The starting design is a 64-residue helical minibinder aimed at the multiple antibiotic resistance protein MarR from Mycobacteriales. How it sits on that target is uncertain, as the modelling gives it no reliable pose. Every structure and binding effect described here is computed, not measured.

Target sequence: MSTKCARLDDVVRWLSDDEQQTWQAYIRIRQRMDAAIAAGLARDGLSLADYDLLVPLSAAPGGRMRAKELGAEVCWEKSRLSKHLARMAARGLVERRPSPEDARGIVVELTPAGRAVLERAAPNHVELVRSLFIDPMSPEQARALRELADRVVPEAEEATDLAASCDEDDSSRAAS

Starting binder: MLEESIKKYGLSEKQAEKVRKRFKKRVKEIRKQAKEFGDSEEIMQQKIKASAISLAFYEKVLRV

Structure prediction before any mutation:
């Protein structure tokens, strides 16, 4: 291999074997938890997306949020949110109606049925997280994880501010 | 109503006090909304009852 081609590889600081094992451990945990959470919610008739929208809606006064505010809260692109809300409305989990002050604005309202399914699903979700993630950890491991999160993830309020701006004029990022 | 939810979700005394204060404010918000949205008295009372549950619940809920 010529010296010119090898210089790109020489600049890259590849992971060591131990570092690769550490990264793979994180990936394995994430993949297991994602799969278990999705399966658990499915037993209650919910997708991850359903649950993600129901939680902030339940916390809102009267179970009502403007669709724009809900989309900003979950960082969803407007058309994705509208389509998913329509499916949830068809299942009786939410209702959509014009805003009293702005008929062009849409208000999303949690129904009694949507609240009931959320109230059933959340305890099951907590039990799953406890059994698969919390209980296996030692107190030292749990503390180390929180310390790691502080190092690599900005505070939620700062991240929320950045996420709130992602729906406005940068629709190229609305894919999840 | 509210105290039953506080017990059901096992809130600490600190969490319970926080929820009690929030509930007083939330009742006022729901009454104001009922006027704005034309909610019947029955719907308004259902939302007040649901708020007692959801405020305690929200202290324990996990996002995904």
């Amino acid at each position: 291999m010529s010296t010119k081609c090898a210089r790109l590889d020489d600049v890259v600081r590849w992971l060591s074997d131990d570092e690769q094992q550490t990264w793979q451990a994180y990936i394995r945990i994430r993949q297991r938890m994602d799969a278990a959470i999705a399966a658990g919610l499915a037993r209650d008739g919910l997708s991850l997306a359903d649950y993600d929208l129901l939680v902030p809606l339940s916390a809102a006064p009267g179970g009502r949020m403007r669709a724009k505010e809900l989309g900003a809260e979950v960082c969803w692109e407007k058309s994705r949110l509208s389509k998913h809300l329509a499916r949830m409305a068809a299942r009786g989990l939410v209702e959509r109606r014009p805003s009293p002050e702005d008929a062009r604005g849409i208000v999303v309202e949690l129904t009694p049925a949507g609240r009931a399914v959320l109230e059933r699903a959340a305890p099951n979700h907590v039990e799953l997280v406890r059994s698969l993630f919390i209980d296996p950890m030692s107190p030292e491991q749990a503390r180390a994880l929180r310390e790691l999160a502080d190092r690599v993830v900005p505070e939620a309020e700062e991240a929320t501010d950045l996420a709130a701006s992602c729906d406005e004029d940068d629709s190229s990022r609305a894919a999840s | 109503m509210l105290e039953e939810s506080i017990k059901k979700y096992g809130l600490s005394e600190k969490q319970a006090e926080k929820v009690r204060k929030r509930f007083k404010k939330r009742v006022k918000e729901i009454r104001k909304q009922a006027k704005e949205f034309g909610d019947s008295e029955e719907i308004m009372q259902q939302k007040i009852k649901a708020s007692a549950i959801s405020l305690a619940f929200y202290e324990k809920v996990l996002r995904v």

Each step edits the current lead, meaning the best design so far, and is judged against it. Residues belong to the binder unless marked as the target's.

Q: Would you expect phenylalanine in place of Arg63 to destabilise the complex?

A: No, predicted stability stays about the same. This loop position near the binder's end trades a positive charge for an aromatic ring to little effect, so the start remains the lead.

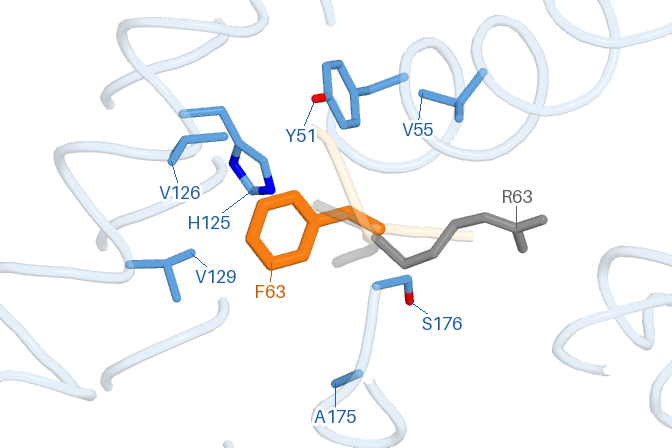
Phenylalanine in place of Arg63, with the old side chain gray, the new one orange and target residues, including Tyr51 and His125, blue. Throughout, dashed lines are the polar contacts of just the one model drawn; a bond that most other predictions lack is treated as absent in the text.

Q: Is a variant with glycine in place of Gln33 and glutamate in place of Asp39 going to bind worse?

A: Yes, it is predicted to. Glycine may loosen the second helix, while glutamate lengthens an acidic side chain in the following loop, but their effects cannot be separated.

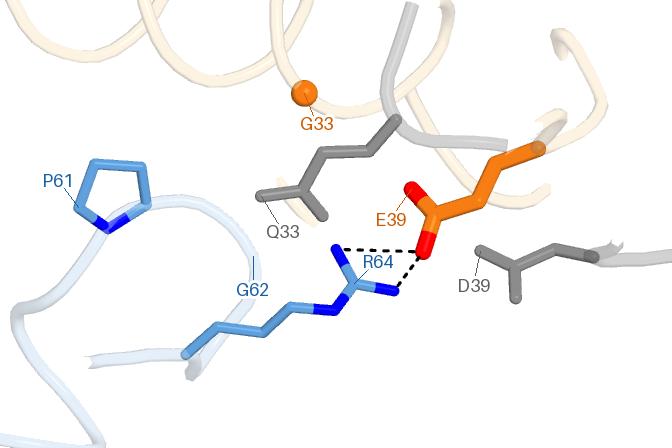
Glycine in place of Gln33 and glutamate in place of Asp39, with target Pro61, Gly62 and Arg64.

Q: Is glutamine in place of Phe57 a gain-of-affinity edit?

A: No, it reduces predicted affinity. This third-helix position may prefer a hydrophobic side chain, though there is no dependable pose to check that against.

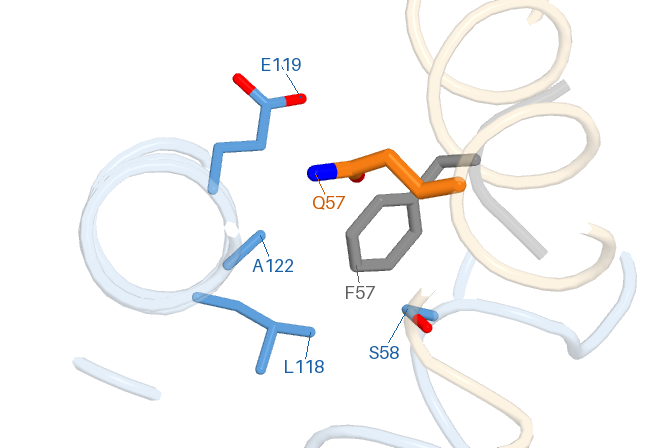
Glutamine in place of Phe57, with target Leu118, Glu119 and Ala122.

Q: Is isoleucine in place of Tyr58, with histidine in place of Arg63, neutral for binding?

A: No, the pair is computed to be detrimental. The third helix loses an aromatic ring and the tail loses a firm positive charge, and it is unclear which matters.

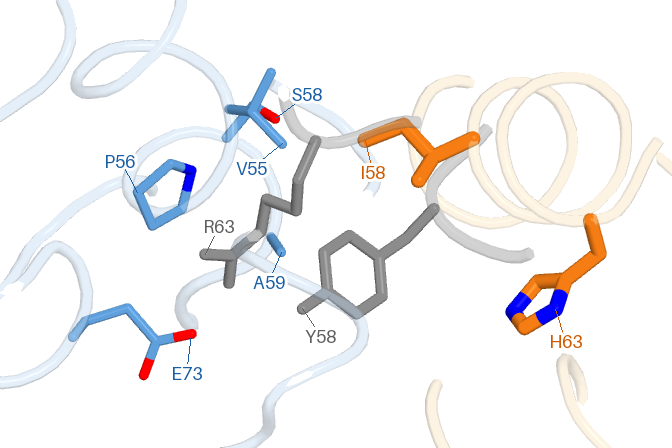
Isoleucine in place of Tyr58 and histidine in place of Arg63, with target Val55, Ser58 and Ala59.

Q: Is tryptophan in place of Tyr58 something I'd regret ordering?

A: Not really; predicted binding is about unchanged. One large aromatic seems able to stand in for another here, but without a gain the tyrosine stays.

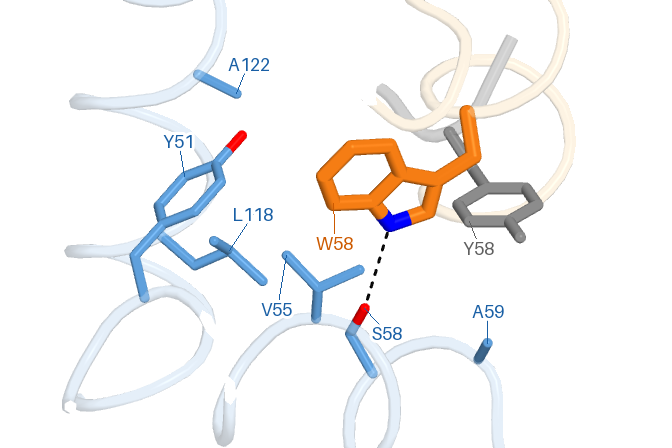
Tryptophan in place of Tyr58, with target Tyr51, Val55 and Ala59.

Q: Would you expect serine in place of Lys47 to destabilise the complex?

A: Yes, the complex is predicted to be less stable. Neither version settles reliably on the target, so it is only a guess that this third-helix site needs lysine's reach or charge.

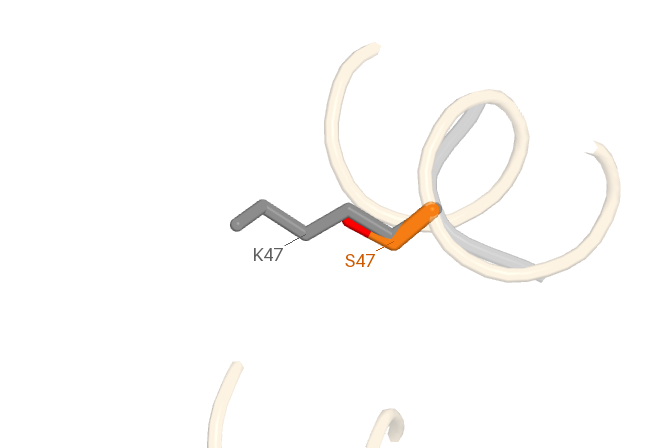
Serine in place of Lys47, with the old binder laid onto the new pose.

Q: Is the variant with asparagine in place of Arg26 going to bind worse?

A: No, it is predicted to bind far better, and a well-defined pose appears. From the second helix, Asn26 hydrogen-bonds to the backbone of target Ala59 and rests against target Pro61. A neutral side chain plausibly suits this uncharged spot, where a target helix turns into a loop, better than a long, charged arginine. This variant becomes the current lead.

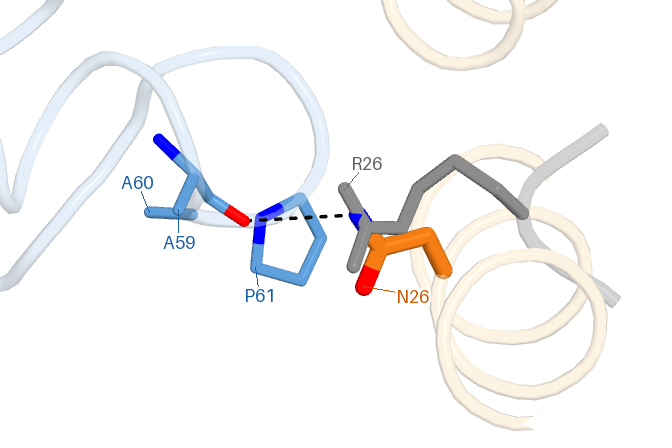
Asparagine in place of Arg26, with target Ala59, Ala60 and Pro61.

Q: Do lysine in place of Arg22 and serine in place of Phe37 raise affinity?

A: No, predicted affinity falls sharply. In the lead's second helix, Arg22 hydrogen-bonds to the backbone of target Ala59, and Phe37 nestles among target Arg64, Arg97, Pro100 and Val107. Neither replacement holds a lasting contact. The pose shifts, making some new contacts but breaking the salt bridge from Asp39 to target Arg64. Losing the ring is a plausible cause, though it is not tested alone.

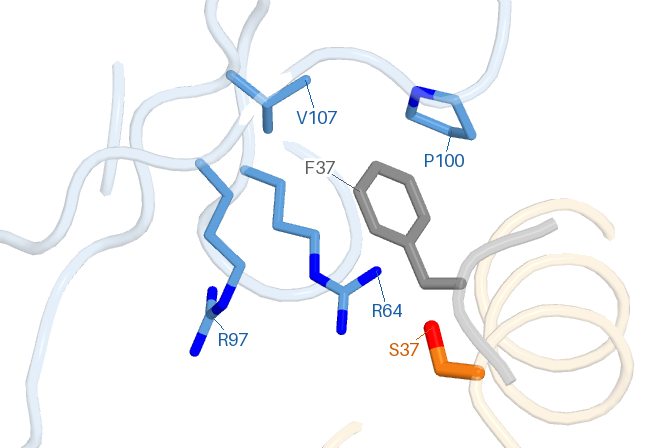
Serine in place of Phe37, with target Arg64, Arg97, Pro100 and Val107.

Q: Is phenylalanine in place of both Asn26 and Ile30 a neutral change?

A: No, it is predicted to be highly detrimental, and the pose becomes uncertain. In the lead, both residues lie against target Pro61, with Ile30 also meeting target Gly62. Bulky rings a helical turn apart may crowd that loop.

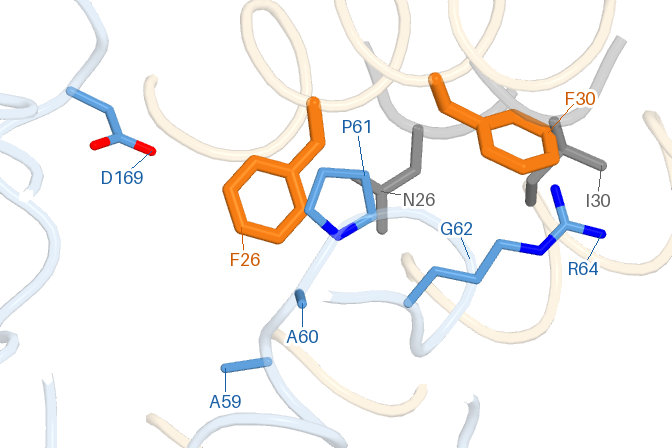
Phenylalanine in place of Asn26 and Ile30, with target Ala59, Pro61 and Gly62.

Q: Would I regret ordering glutamate in place of Ser54?

A: Probably; modelled binding gets worse. Ser54, in the third helix, hydrogen-bonds to target Arg115. Glutamate makes a salt bridge there instead, but also brings its negative charge close to target Glu119. The repulsion may outweigh the attraction.

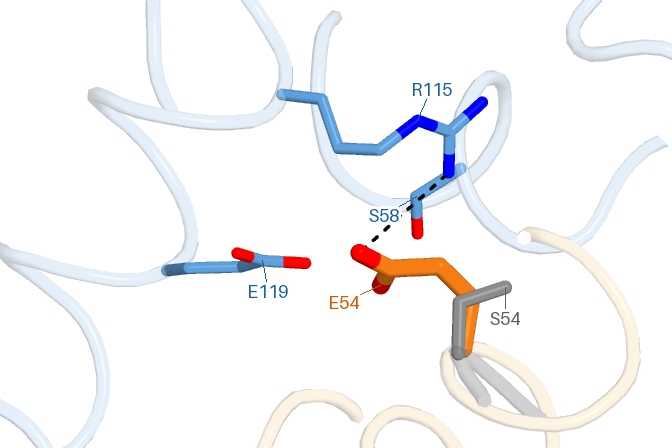
Glutamate in place of Ser54, with target Ser58, Arg115 and Glu119.

Q: Would you expect glutamate in place of Asp39 and glycine in place of Leu62 to destabilise the complex?

A: Yes, computed stability drops. Glu39 keeps the salt bridge to target Arg64 but approaches the like-charged target Glu109. In the tail, Leu62 leans on target Val55 and Leu118, whereas glycine only grazes that valine. Either edit could be responsible.

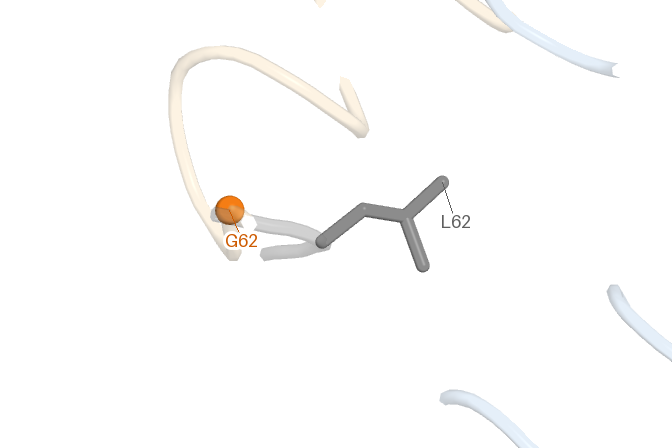
Glycine in place of Leu62, with the old binder superimposed on the new pose.

Q: Is the variant with threonine in place of Lys47 going to bind worse?

A: Yes, far worse by prediction, with no trustworthy pose left. Although close to the positive target Arg64, Lys47 hydrogen-bonds to the backbone of target Gly62 and forms a salt bridge with target Glu109. Threonine, like serine earlier, presumably lacks the length and charge for that job.

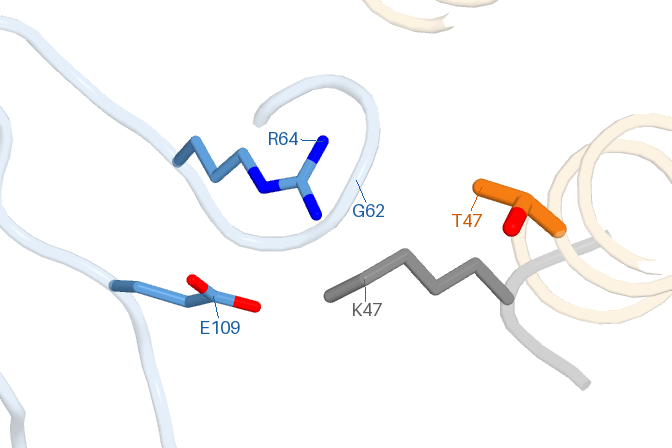
Threonine in place of Lys47, with target Gly62, Arg64 and Glu109.

Q: Is phenylalanine in place of Asn26, by itself, a gain-of-affinity edit?

A: No, predicted affinity is about unchanged, so Asn26 stays. The ring gives up the hydrogen bond but spreads across target Ala59, Ala60 and Pro61. That bond therefore looks replaceable, and the earlier gain may owe much to removing arginine. The result also points to Phe30 as the trouble in the double-phenylalanine variant, at least alongside Phe26.

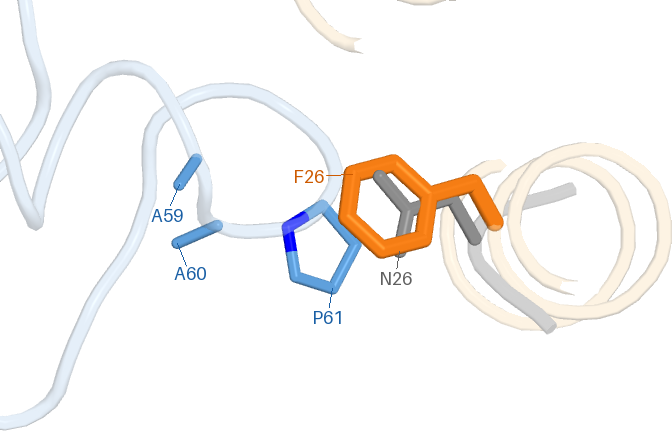
Phenylalanine in place of Asn26, with target Ala59, Ala60 and Pro61.

Q: Are aspartate in place of Glu36 and leucine in place of Phe57 neutral as far as binding goes?

A: No, together they are predicted to be beneficial. In the second helix, Glu36 presses against target Pro100 and Glu101. The shorter aspartate loses that packing here, which may ease repulsion, although it remains near the target glutamate's charge. Leu57 keeps phenylalanine's contacts with target Glu119 and Ala122, and Ser54 now touches target Ser58. The contacts do not single out either edit, and both pass into the current lead.

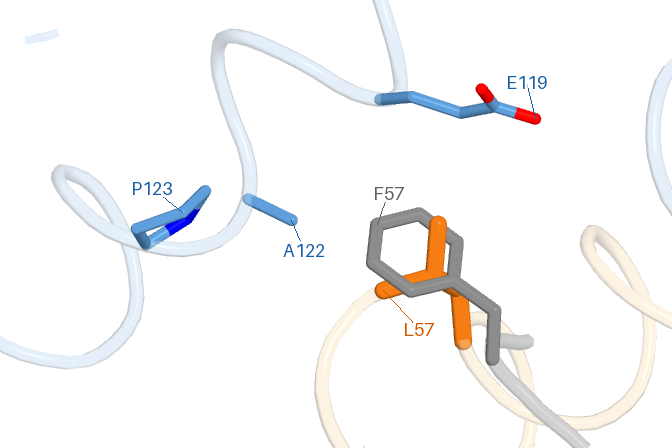
Leucine in place of Phe57, with target Glu119, Ala122 and Pro123.

Q: Is tyrosine in place of Asp39 something I'd regret ordering?

A: Probably; predicted binding gets much worse. The salt bridge to target Arg64 disappears, and tyrosine finds no stable partner. Gln33 also loses its hydrogen bond to that arginine, while Phe37 slips off target Arg97 and Val107. The aspartate seems to hold this whole patch together.

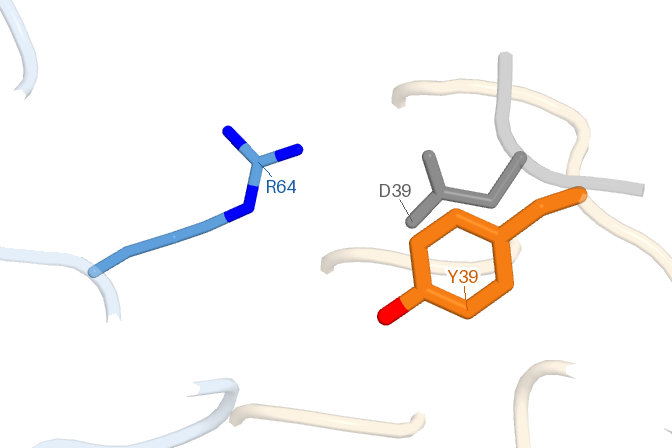
Tyrosine in place of Asp39, with target Arg64.

Q: Would you expect aspartate in place of Ala50 and isoleucine in place of Leu62 to destabilise the complex?

A: No, the complex is predicted to be stabilised. In the third helix, Ala50 simply touches target Arg115, and aspartate adds a salt bridge to it. Leu62 sits against target Tyr51, Val55 and Leu118, whereas isoleucine meets target His125, Val126 and Val129 and makes a backbone hydrogen bond with target Tyr51. Neighbouring tail residues gain contacts too, although Arg22 lets go of target Ala59. The charge pair, the reseated tail or both could explain the gain, and both edits are kept.

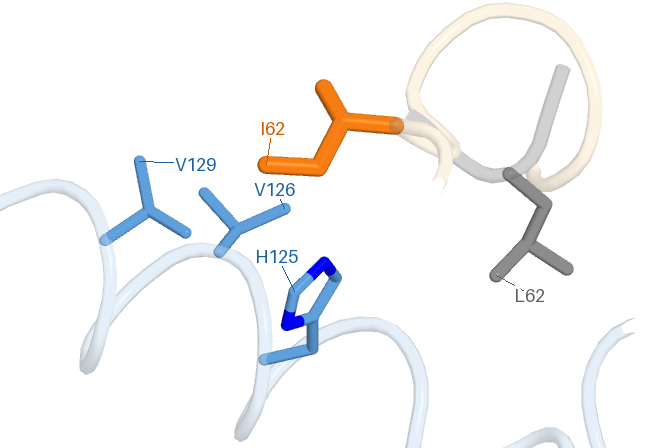
Isoleucine in place of Leu62, with the old binder laid onto the new pose beside target His125, Val126 and Val129.

That variant is the best of the series, with a confidently modelled interface and far better predicted binding than the start. It carries Asn26, Asp36, Asp50, Leu57 and Ile62.

Final binder: MLEESIKKYGLSEKQAEKVRKRFKKNVKEIRKQAKDFGDSEEIMQQKIKDSAISLALYEKVIRV

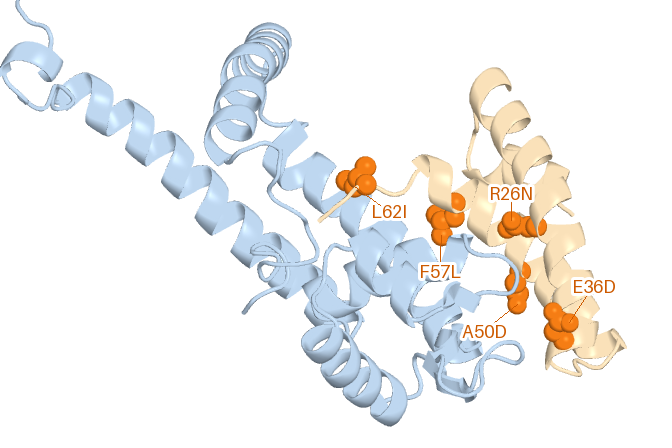
The final complex, with the target pale blue, the binder pale orange and side chains that differ from the start as orange spheres.

Along the target's Ala59 to Gly62 stretch, the predictions favor an uncharged residue at binder position 26, either asparagine or phenylalanine, with isoleucine at 30. Around target Arg64, they favor aspartate at 39, a lysine at 47 that reaches target Glu109, and probably an aromatic ring at 37.

Near target Arg115, they favor a small polar serine at 54, followed by a hydrophobic residue at 57 and probably an aromatic at 58. Aspartates at 36 and 50 and a branched hydrophobic residue at 62 also feature, though their support comes from paired edits.

The predictions argue against arginine at 26, tyrosine at 39, short polar residues at 47, glutamine at 57 and, less directly, phenylalanine at 30. They also disfavor glutamate at 54, where a new salt bridge comes with a like-charged neighbour.